The binder in this run, a nanobody, sat across a mixed patch of its target, where one face of a helix lies beside neighboring strands and the loops that join them. The target is a putative Se/S carrier protein-like domain-containing protein from Clostridia, and the sequence used may be only one domain of it. Everything below, complexes and verdicts alike, was computed from predicted structures and the scores of their interfaces; nothing was measured at the bench.

Target sequence: MTYYIIVFKNTYDAMSAEKKLNELKYNFKIMPTPTSITMSCGICVRIDSEDEIKSILNQEILEYKNIYLRENGEYILINE

Starting nanobody: QVQLQESGGGLVQAGGSLRLSCTYSGQTSNIYAFGWFRQAPGKERETVATITVEDDSAQYADAVKGRFTISRDNAKDTVYLEMNSLKPEDTAVYYCASWRTTPGGGTVSNWGQGTQVTVSS

Predicted complex (target, then binder):
Amino acid sequence: MTYYIIVFKNTYDAMSAEKKLNELKYNFKIMPTPTSITMSCGICVRIDSEDEIKSILNQEILEYKNIYLRENGEYILINE
Amino acid sequence: QVQLQESGGGLVQAGGSLRLSCTYSGQTSNIYAFGWFRQAPGKERETVATITVEDDSAQYADAVKGRFTISRDNAKDTVYLEMNSLKPEDTAVYYCASWRTTPGGGTVSNWGQGTQVTVSS
Repeated sequence: MTYYIIVFKNTYDAMSAEKKLNELKYNFKIMPTPTSITMSCGICVRIDSEDEIKSILNQEILEYKNIYLRENGEYILINE
Repeated sequence: QVQLQESGGGLVQAGGSLRLSCTYSGQTSNIYAFGWFRQAPGKERETVATITVEDDSAQYADAVKGRFTISRDNAKDTVYLEMNSLKPEDTAVYYCASWRTTPGGGTVSNWGQGTQVTVSS
């Protein structure tokens, strides 16, 4: 029940992320952005693997707004 | 491959209603969500509504809540967008999208060609 979501400022960035993550063969899903997270694109990327999210962040391959951890029924901001 | 075809667009007066249809075909067994998006001239494409296949739960952009309804008729392989109380700012090309899982663990989106909705004052 623990996973990460990457949220975007707009749809172009979300679509670009989808393309890039597929090209680099990451495991991910697209899901609706949780309603508690405002001022963001209505779709986001879900990543279940901590190693994959760290890899994505270290390579600086995506234009994104924020990253949240889903844990214990809450979304916790983990990247500024 | 998933093929998506939108229909139902057109010219409508402000305050009016329109229903968009999106018929899907092809490799549809692994689709887990559909969405409607729109793009007005000079603006970025934006999410309008999404629906999850598992339970038909829906989410909406704030600008359309209470006016638009996304729904799915699995017997007809069709996703709908019912648009009521239309405003000139709803004028855009509307796109249907689907997401399906891939064997490699990723996700593939497929997009229709779009249907024009024009709301006159």

Residues are numbered straight along each chain, so the nanobody numbers do not follow an antibody scheme. On the target, the helix contributed T11, M15, E18 and N22, and the strands contributed K29, I30, M31, P32 and I43. Loop residues such as N10, F28, T33 and G42 filled in the edges. The middle of the patch was largely greasy, with M15, I30, P32 and I43, while E18 and K29 brought opposite charges.

The starting nanobody met this surface with all three of its variable loops and part of its framework. W99, in the third loop (CDR3), lay against I30 and I43 and hydrogen-bonded to E18. Y32, in the first loop (CDR1), rested on K29, and its side chain hydrogen-bonded to the backbone of I30. Q59, in the second loop (CDR2), sat against P32 and reached the backbone of T33. From the framework, F37 covered T11 and I43, E44 hydrogen-bonded to N10, the backbone of R45 bonded to T11, T47 lay on G42, and W111 covered M15.

### Round 1: T50E

The first mutation put glutamate at position 50 in CDR2. The original T50 only grazed target residues P32 and I43. According to the prediction, the T50E variant bound the target far worse than the best design so far, so threonine stayed. The model could not place the variant reliably, which leaves no new contacts to read. A likely reason is that a charged side chain was poorly suited to a spot facing proline and isoleucine.

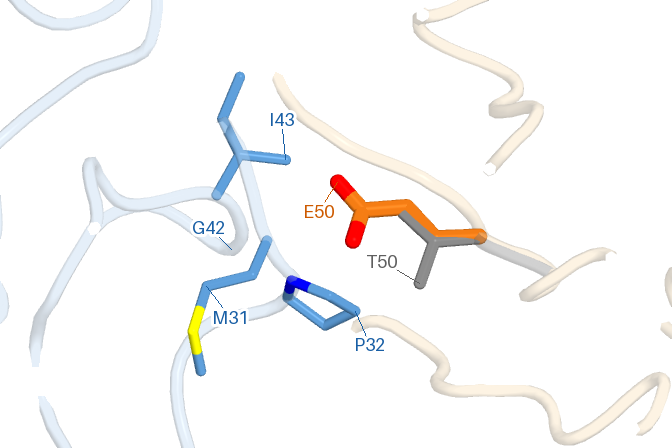
T50E laid onto the earlier design's pose, near target residues M31, P32, G42 and I43; the old side chain is gray, the new one orange and the target's residues blue. The close-ups each come from a single predicted structure, whose polar contacts are dashed; the text counts only contacts that most of the models share.

### Round 2: T107L

This mutation replaced a threonine in CDR3 with leucine. T107 was busy: its backbone hydrogen-bonded to the target's N22, its side chain hydrogen-bonded to the backbone of F28, and it also lay against F28 and I30. According to the prediction, T107L made the binder far worse at holding the target, and it was dropped. Again no trustworthy placement emerged. Leucine cannot make the side-chain hydrogen bond that threonine made, which may be part of the cost.

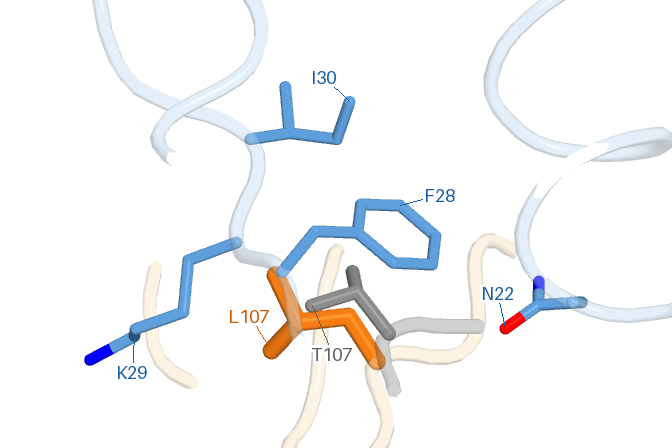
T107L laid onto the earlier design's pose, with target residues N22, F28, K29 and I30.

### Round 3: T50Q and T52S

Two CDR2 mutations were made together. T50 still had only its glancing contact with P32 and I43, and T52 had no lasting contact with the target. The paired change seemed to help, a plain predicted gain, and both mutations were carried forward. Q50 now lay against P32, and its side chain hydrogen-bonded to the backbone of G42, while S52 still touched nothing steadily. Glutamine is longer than threonine and polar without being charged, which may suit this spot, but the pair was never separated, so the gain belongs to both.

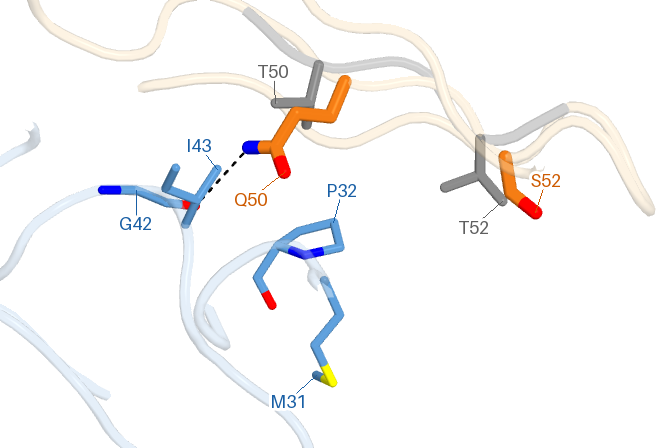
T50Q and T52S, with target residues M31, P32, G42 and I43.

### Round 4: T107S

Position 107 came up again, this time with serine. In the best design so far, T107 kept its backbone hydrogen bond to N22, its side-chain bond to the backbone of F28, and its contact with the F28 ring. The predicted consequence of T107S was strengthened binding, by a plain margin, and serine was kept. The contacts do not explain this. S107 held on to N22 and F28 but gave up the side-chain hydrogen bond, and W99 lost its contact with I43. Perhaps the smaller side chain simply fitted more easily.

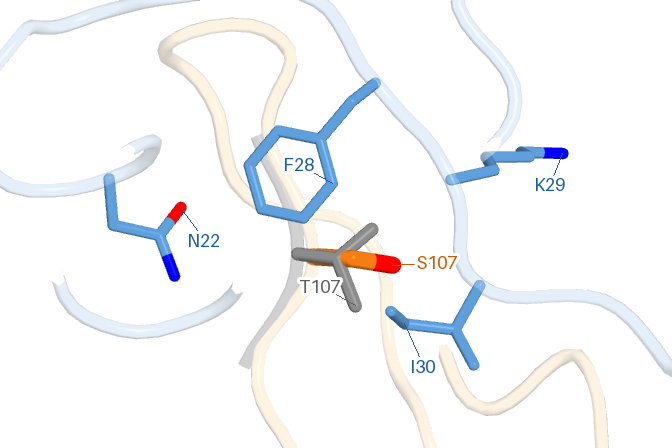
T107S, with target residues N22, F28, K29 and I30.

### Round 5: G105V

Next, valine replaced a glycine in CDR3. G105 paired with the target backbone to backbone, through a hydrogen bond with F28. According to the prediction, the G105V variant bound the target much worse than the best design so far, and glycine was retained. The variant had no dependable pose, so the fate of that hydrogen bond is unknown. Glycine has no side chain, and valine's added bulk may have been hard to fit where the two backbones run so close.

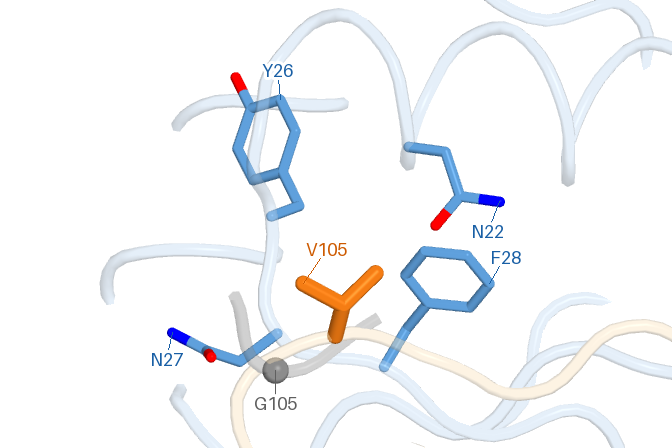
G105V, with target residues N22, Y26, N27 and F28.

### Round 6: G104W and S109K

This round joined two CDR3 mutations. G104 only skimmed Y26 and N27 in a target loop. S109 did more, hydrogen-bonding to the helix residue E18 through both its backbone and its side chain. According to the prediction, the pair made the binder far worse at holding the target, and neither mutation was kept. The model gave no reliable placement for either new residue. Lysine has the right charge to attract E18, yet that did not rescue the design. Both new side chains are much larger than the old ones, and this round cannot say which did the damage.

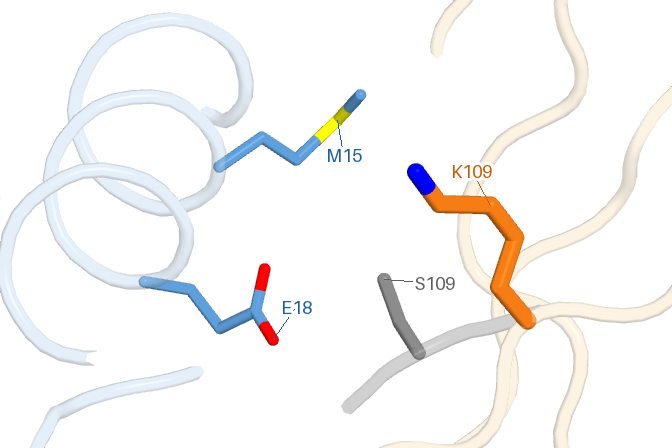
S109K, with target residues M15 and E18.

### Round 7: Y32E

Here the tyrosine of CDR1 became glutamate. Y32 covered K29 and hydrogen-bonded through its side chain to the backbone of I30. The Y32E change seemed to hurt badly in the prediction, and tyrosine stayed. The new contacts looked sensible at first sight: E32 formed a salt bridge with K29, and S107 moved against K29 too. But the bond to I30 was gone, Q59 came away from P32, and W99 lost its hydrogen bond to E18. One attractive charge pair probably did not pay for those losses.

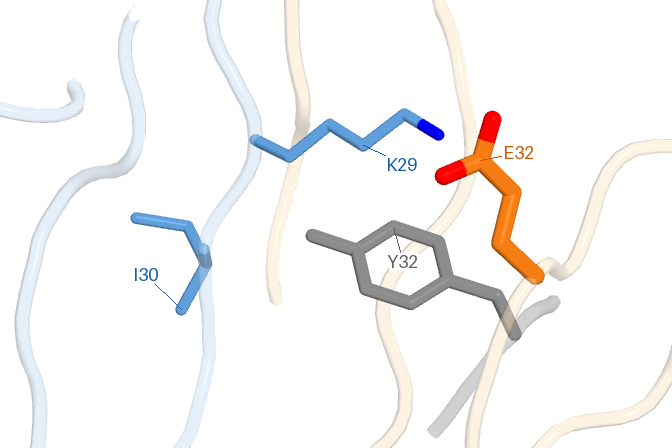
Y32E, with target residues K29 and I30.

### Round 8: S109D

Position 109 was tested alone, with aspartate. S109 was still bonded to E18 by both backbone and side chain. The predicted consequence of S109D was severely weakened binding, and serine was kept. The pose was too uncertain to show what replaced the old contacts. The simplest inference is charge: aspartate and E18 are both acidic and would be expected to repel each other.

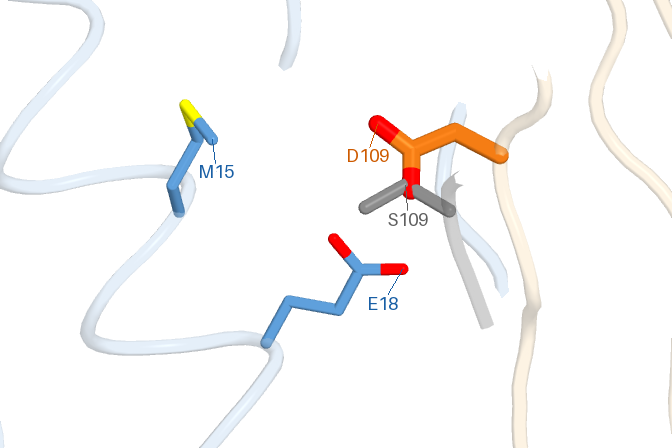
S109D, with target residues M15 and E18.

### Round 9: S109L

Leucine was then placed at the same position, in exchange for the serine that gripped E18 twice. According to the prediction, the S109L variant bound the target far worse than the best design so far, and it was set aside. No pose could be trusted here either. A leucine side chain cannot hydrogen-bond, so it could not replace the serine side chain's link to E18, and it is also considerably larger.

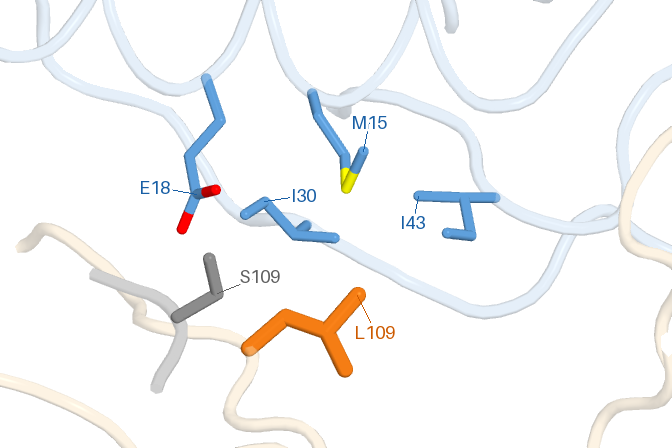
S109L, with target residues M15, E18, I30 and I43.

### Round 10: G105F and S107L

Two CDR3 mutations were combined. G105 supplied the backbone pairing with F28, and S107 bonded to N22 through its backbone while resting against F28. According to the prediction, this pair made the binder far worse at holding the target, and both were discarded. The variant could not be placed with confidence. The result agrees with the earlier failures of valine at 105 and leucine at 107, and both changes add greasy bulk, but the round does not divide the blame between them.

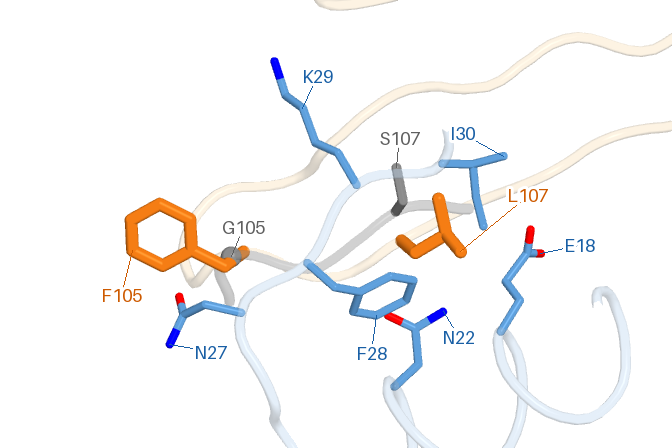
S107L and G105F laid onto the earlier design's pose, with target residues E18, N22, N27, F28, K29 and I30.

### Round 11: Y32W and G106Y

This round exchanged one aromatic residue for another in CDR1 and put a tyrosine in place of a CDR3 glycine. Y32 had its contact with K29 and its side-chain bond to the backbone of I30; G106 passed close to N22, Y26 and F28 without settling on any of them. The combined change seemed to hurt a great deal in the prediction, and neither mutation was kept. With no reliable pose, the contacts are silent. Tyrosine at 106 adds a large ring where there was no side chain, a plausible source of trouble, though W32 cannot be cleared.

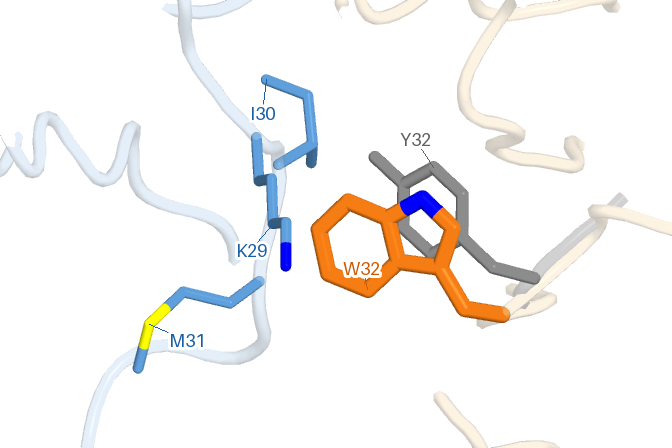
Y32W, with target residues K29, I30 and M31.

### Round 12: S109G

Glycine at 109 removed the side chain and left the backbone. The serine had used both to hydrogen-bond to E18. The predicted consequence of S109G was much weaker binding, and serine stayed. This time the pose was readable: the backbone bond to E18 survived, the side-chain bond necessarily vanished, and Q59 lost its contact with T35. The comparison suggests that the small hydroxyl side chain matters in its own right.

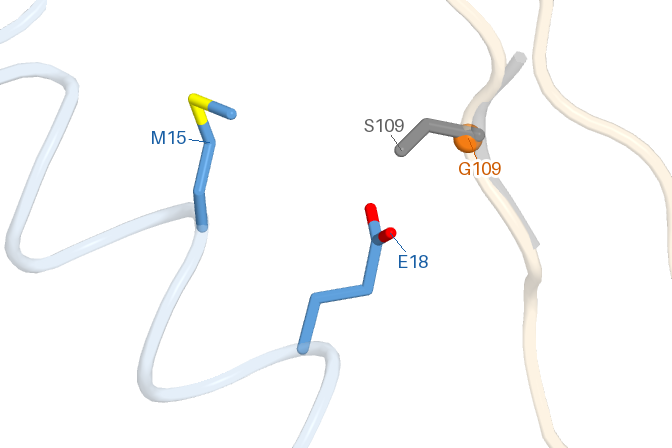
S109G, with target residues M15 and E18.

### Round 13: G106A

Alanine at 106 was about the smallest change possible there, adding a single methyl group. G106 had only light contact with N22, Y26 and F28. According to the prediction, the G106A variant bound the target far worse than the best design so far, and glycine was kept. A106 itself still skimmed the same residues, plus N27. The losses lay nearby: G105 no longer made its backbone hydrogen bond with F28, and Q59 left T35. Even a methyl group here may have disturbed how the loop sat.

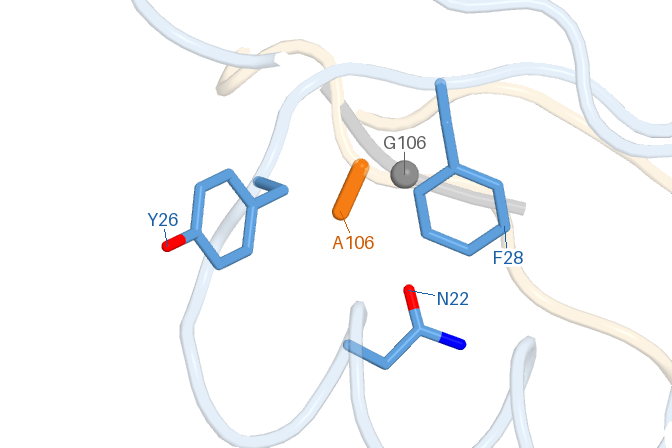
G106A, with target residues N22, Y26 and F28.

### Round 14: S109E

Glutamate took the place of the serine that held E18 by backbone and side chain. According to the prediction, S109E made the binder far worse at holding the target, and the mutation was dropped. The placement was not reliable enough to interpret. As with aspartate, an acidic side chain was being offered to an acidic partner, so repulsion is the likely reason.

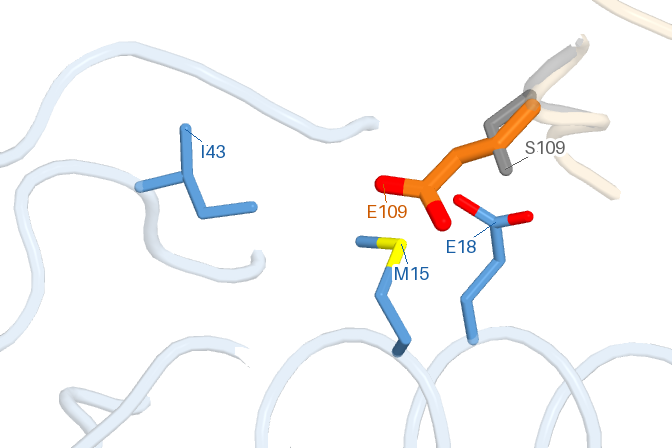
S109E laid onto the earlier design's pose, with target residues M15, E18 and I43.

### Round 15: A33M

Attention returned to CDR1, where methionine replaced A33, a residue with no lasting contact with the target. The A33M change seemed to help, a plain gain in the prediction, and methionine was carried forward. M33 reached I30 and P32, and both Q50 and W99 now touched I43. A longer, greasy side chain probably suited this greasy middle of the patch better than alanine's short one.

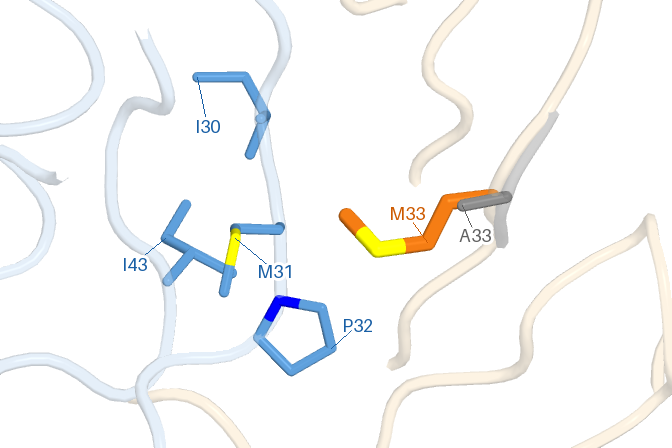
A33M, with target residues I30, M31, P32 and I43.

### Round 16: G104K

Lysine was tried at 104, where glycine did no more than brush N27. The predicted consequence of G104K was preserved binding, with no real difference either way, so the best design so far was left unchanged. K104 skimmed K25, Y26 and N27 without forming a firm contact, and Q50 lost its touch on I43. A loosely engaged position would be expected to matter little, and a lysine near K25 had no charge attraction to gain.

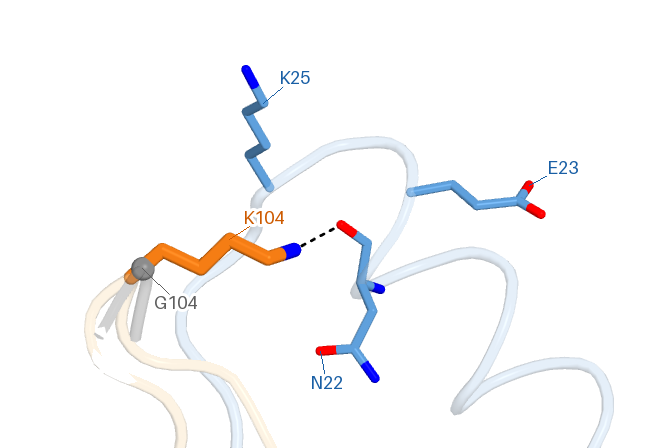
G104K, with target residues N22, E23 and K25.

### Round 17: Y32I

Isoleucine replaced the tyrosine that covered K29 and bonded to the backbone of I30. According to the prediction, the Y32I variant bound the target far worse than the best design so far, and tyrosine remained. I32 made only slight contact with K29 and I30. S107 partly compensated, with a side-chain hydrogen bond to the backbone of I30 and contact with that residue. Isoleucine has neither an aromatic ring nor a hydroxyl group, and the neighbor's new contacts evidently did not make up for both.

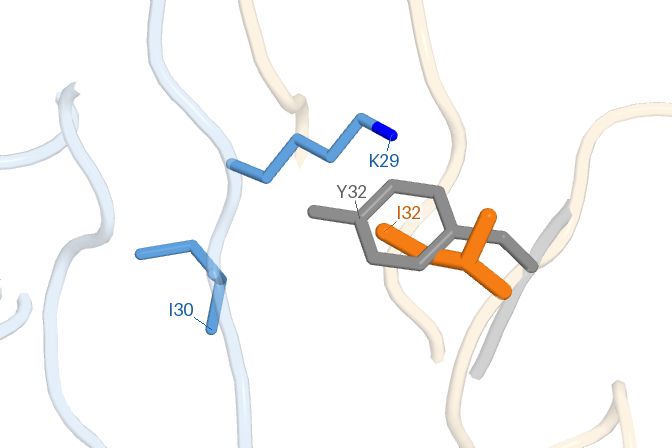
Y32I, with target residues K29 and I30.

### Round 18: G104A

Alanine followed at 104, again replacing a glycine that only brushed N27. According to the prediction, G104A made the binder no better or worse at holding the target, and glycine was kept. A104 grazed K25 and N27, and Q50 again came off I43. The small methyl group gained no firm contact, in keeping with a position at the margin of the interface.

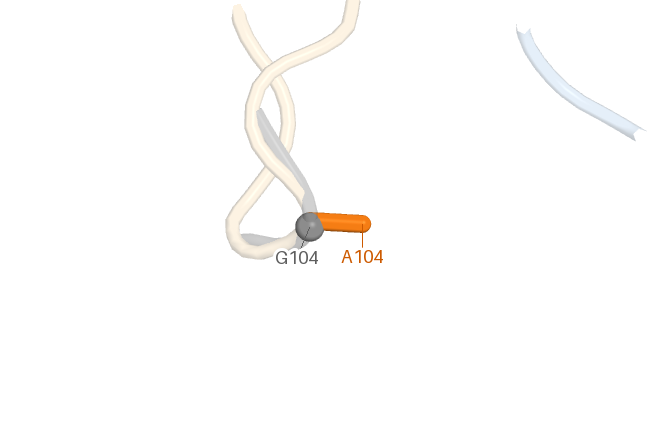
G104A, with no target residue close enough to be drawn.

### Round 19: S107I

The last mutation put isoleucine at 107, where serine bonded to N22 through its backbone and lay against F28. The S107I change seemed to hurt severely in the prediction, and serine was kept. No dependable pose came out of it. Isoleucine is bulkier than serine and has no polar group, the same shortcomings leucine had at this position.

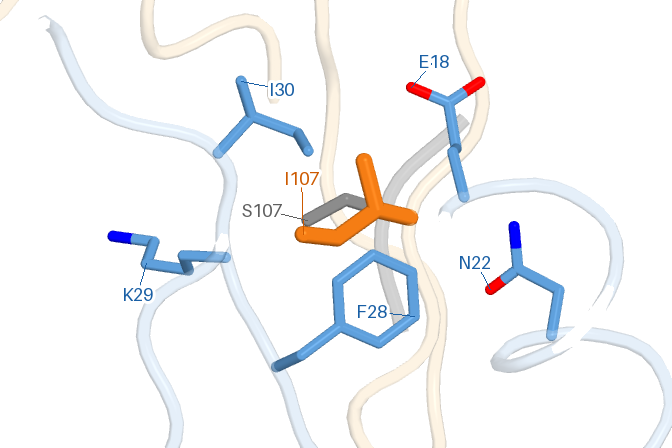
S107I laid onto the earlier design's pose, with target residues E18, N22, F28, K29 and I30.

### The design that came through

The best design overall was the one reached with A33M, which also carried T50Q, T52S and T107S. It was predicted to bind far better than the starting nanobody, with a confidently modelled interface. Whether it binds in reality is unknown.

Final nanobody: QVQLQESGGGLVQAGGSLRLSCTYSGQTSNIYMFGWFRQAPGKERETVAQISVEDDSAQYADAVKGRFTISRDNAKDTVYLEMNSLKPEDTAVYYCASWRTTPGGGSVSNWGQGTQVTVSS

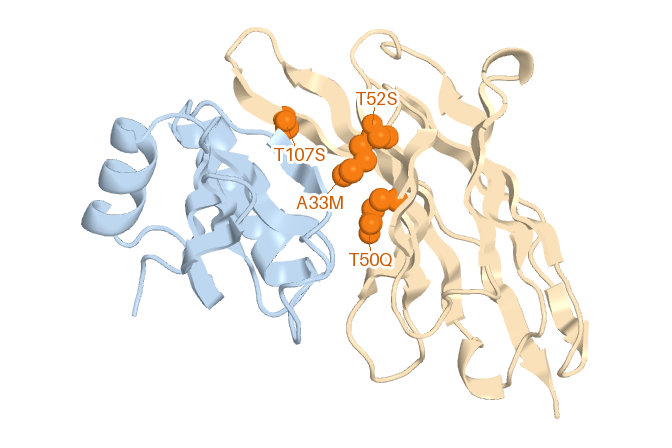
The whole final complex, with the target in pale blue, the binder in pale orange, and the side chains that differ from the start shown as orange spheres.

### What this target wants from a binder

The predictions favor a binder that fills the greasy middle of the patch and meets its polar edges with small, exact hydrogen bonds. For the middle, they favor methionine at 33, reaching I30 and P32, alongside W99. At 50 they favor a neutral polar side chain such as glutamine, although its gain came together with T52S; glutamate there fared badly.

At 32, tyrosine is favored for combining an aromatic face over K29 with a hydrogen bond to I30. Neither a charge alone nor grease alone replaced it, and tryptophan remains unsettled because it was tested only alongside G106Y.

The CDR3 tip was the least forgiving region. Serine is favored at 109, facing E18: acids, leucine and even glycine were all predicted to cost a great deal, and lysine failed in company with G104W. At 107 the predictions favor serine over threonine and advise against leucine or isoleucine. Glycine is favored at 105, beside the backbone of F28, and at 106, where a single methyl was too much. Position 104 has more freedom, since alanine and lysine changed little, though neither helped.

F37, E44, R45, T47, Q59, W99 and W111 also hold the modelled interface, but none was varied, so their importance is inferred from contacts alone. The broader lesson is that a plausible new contact, such as the salt bridge from E32 to K29, is worth little if it unsettles the contacts around it.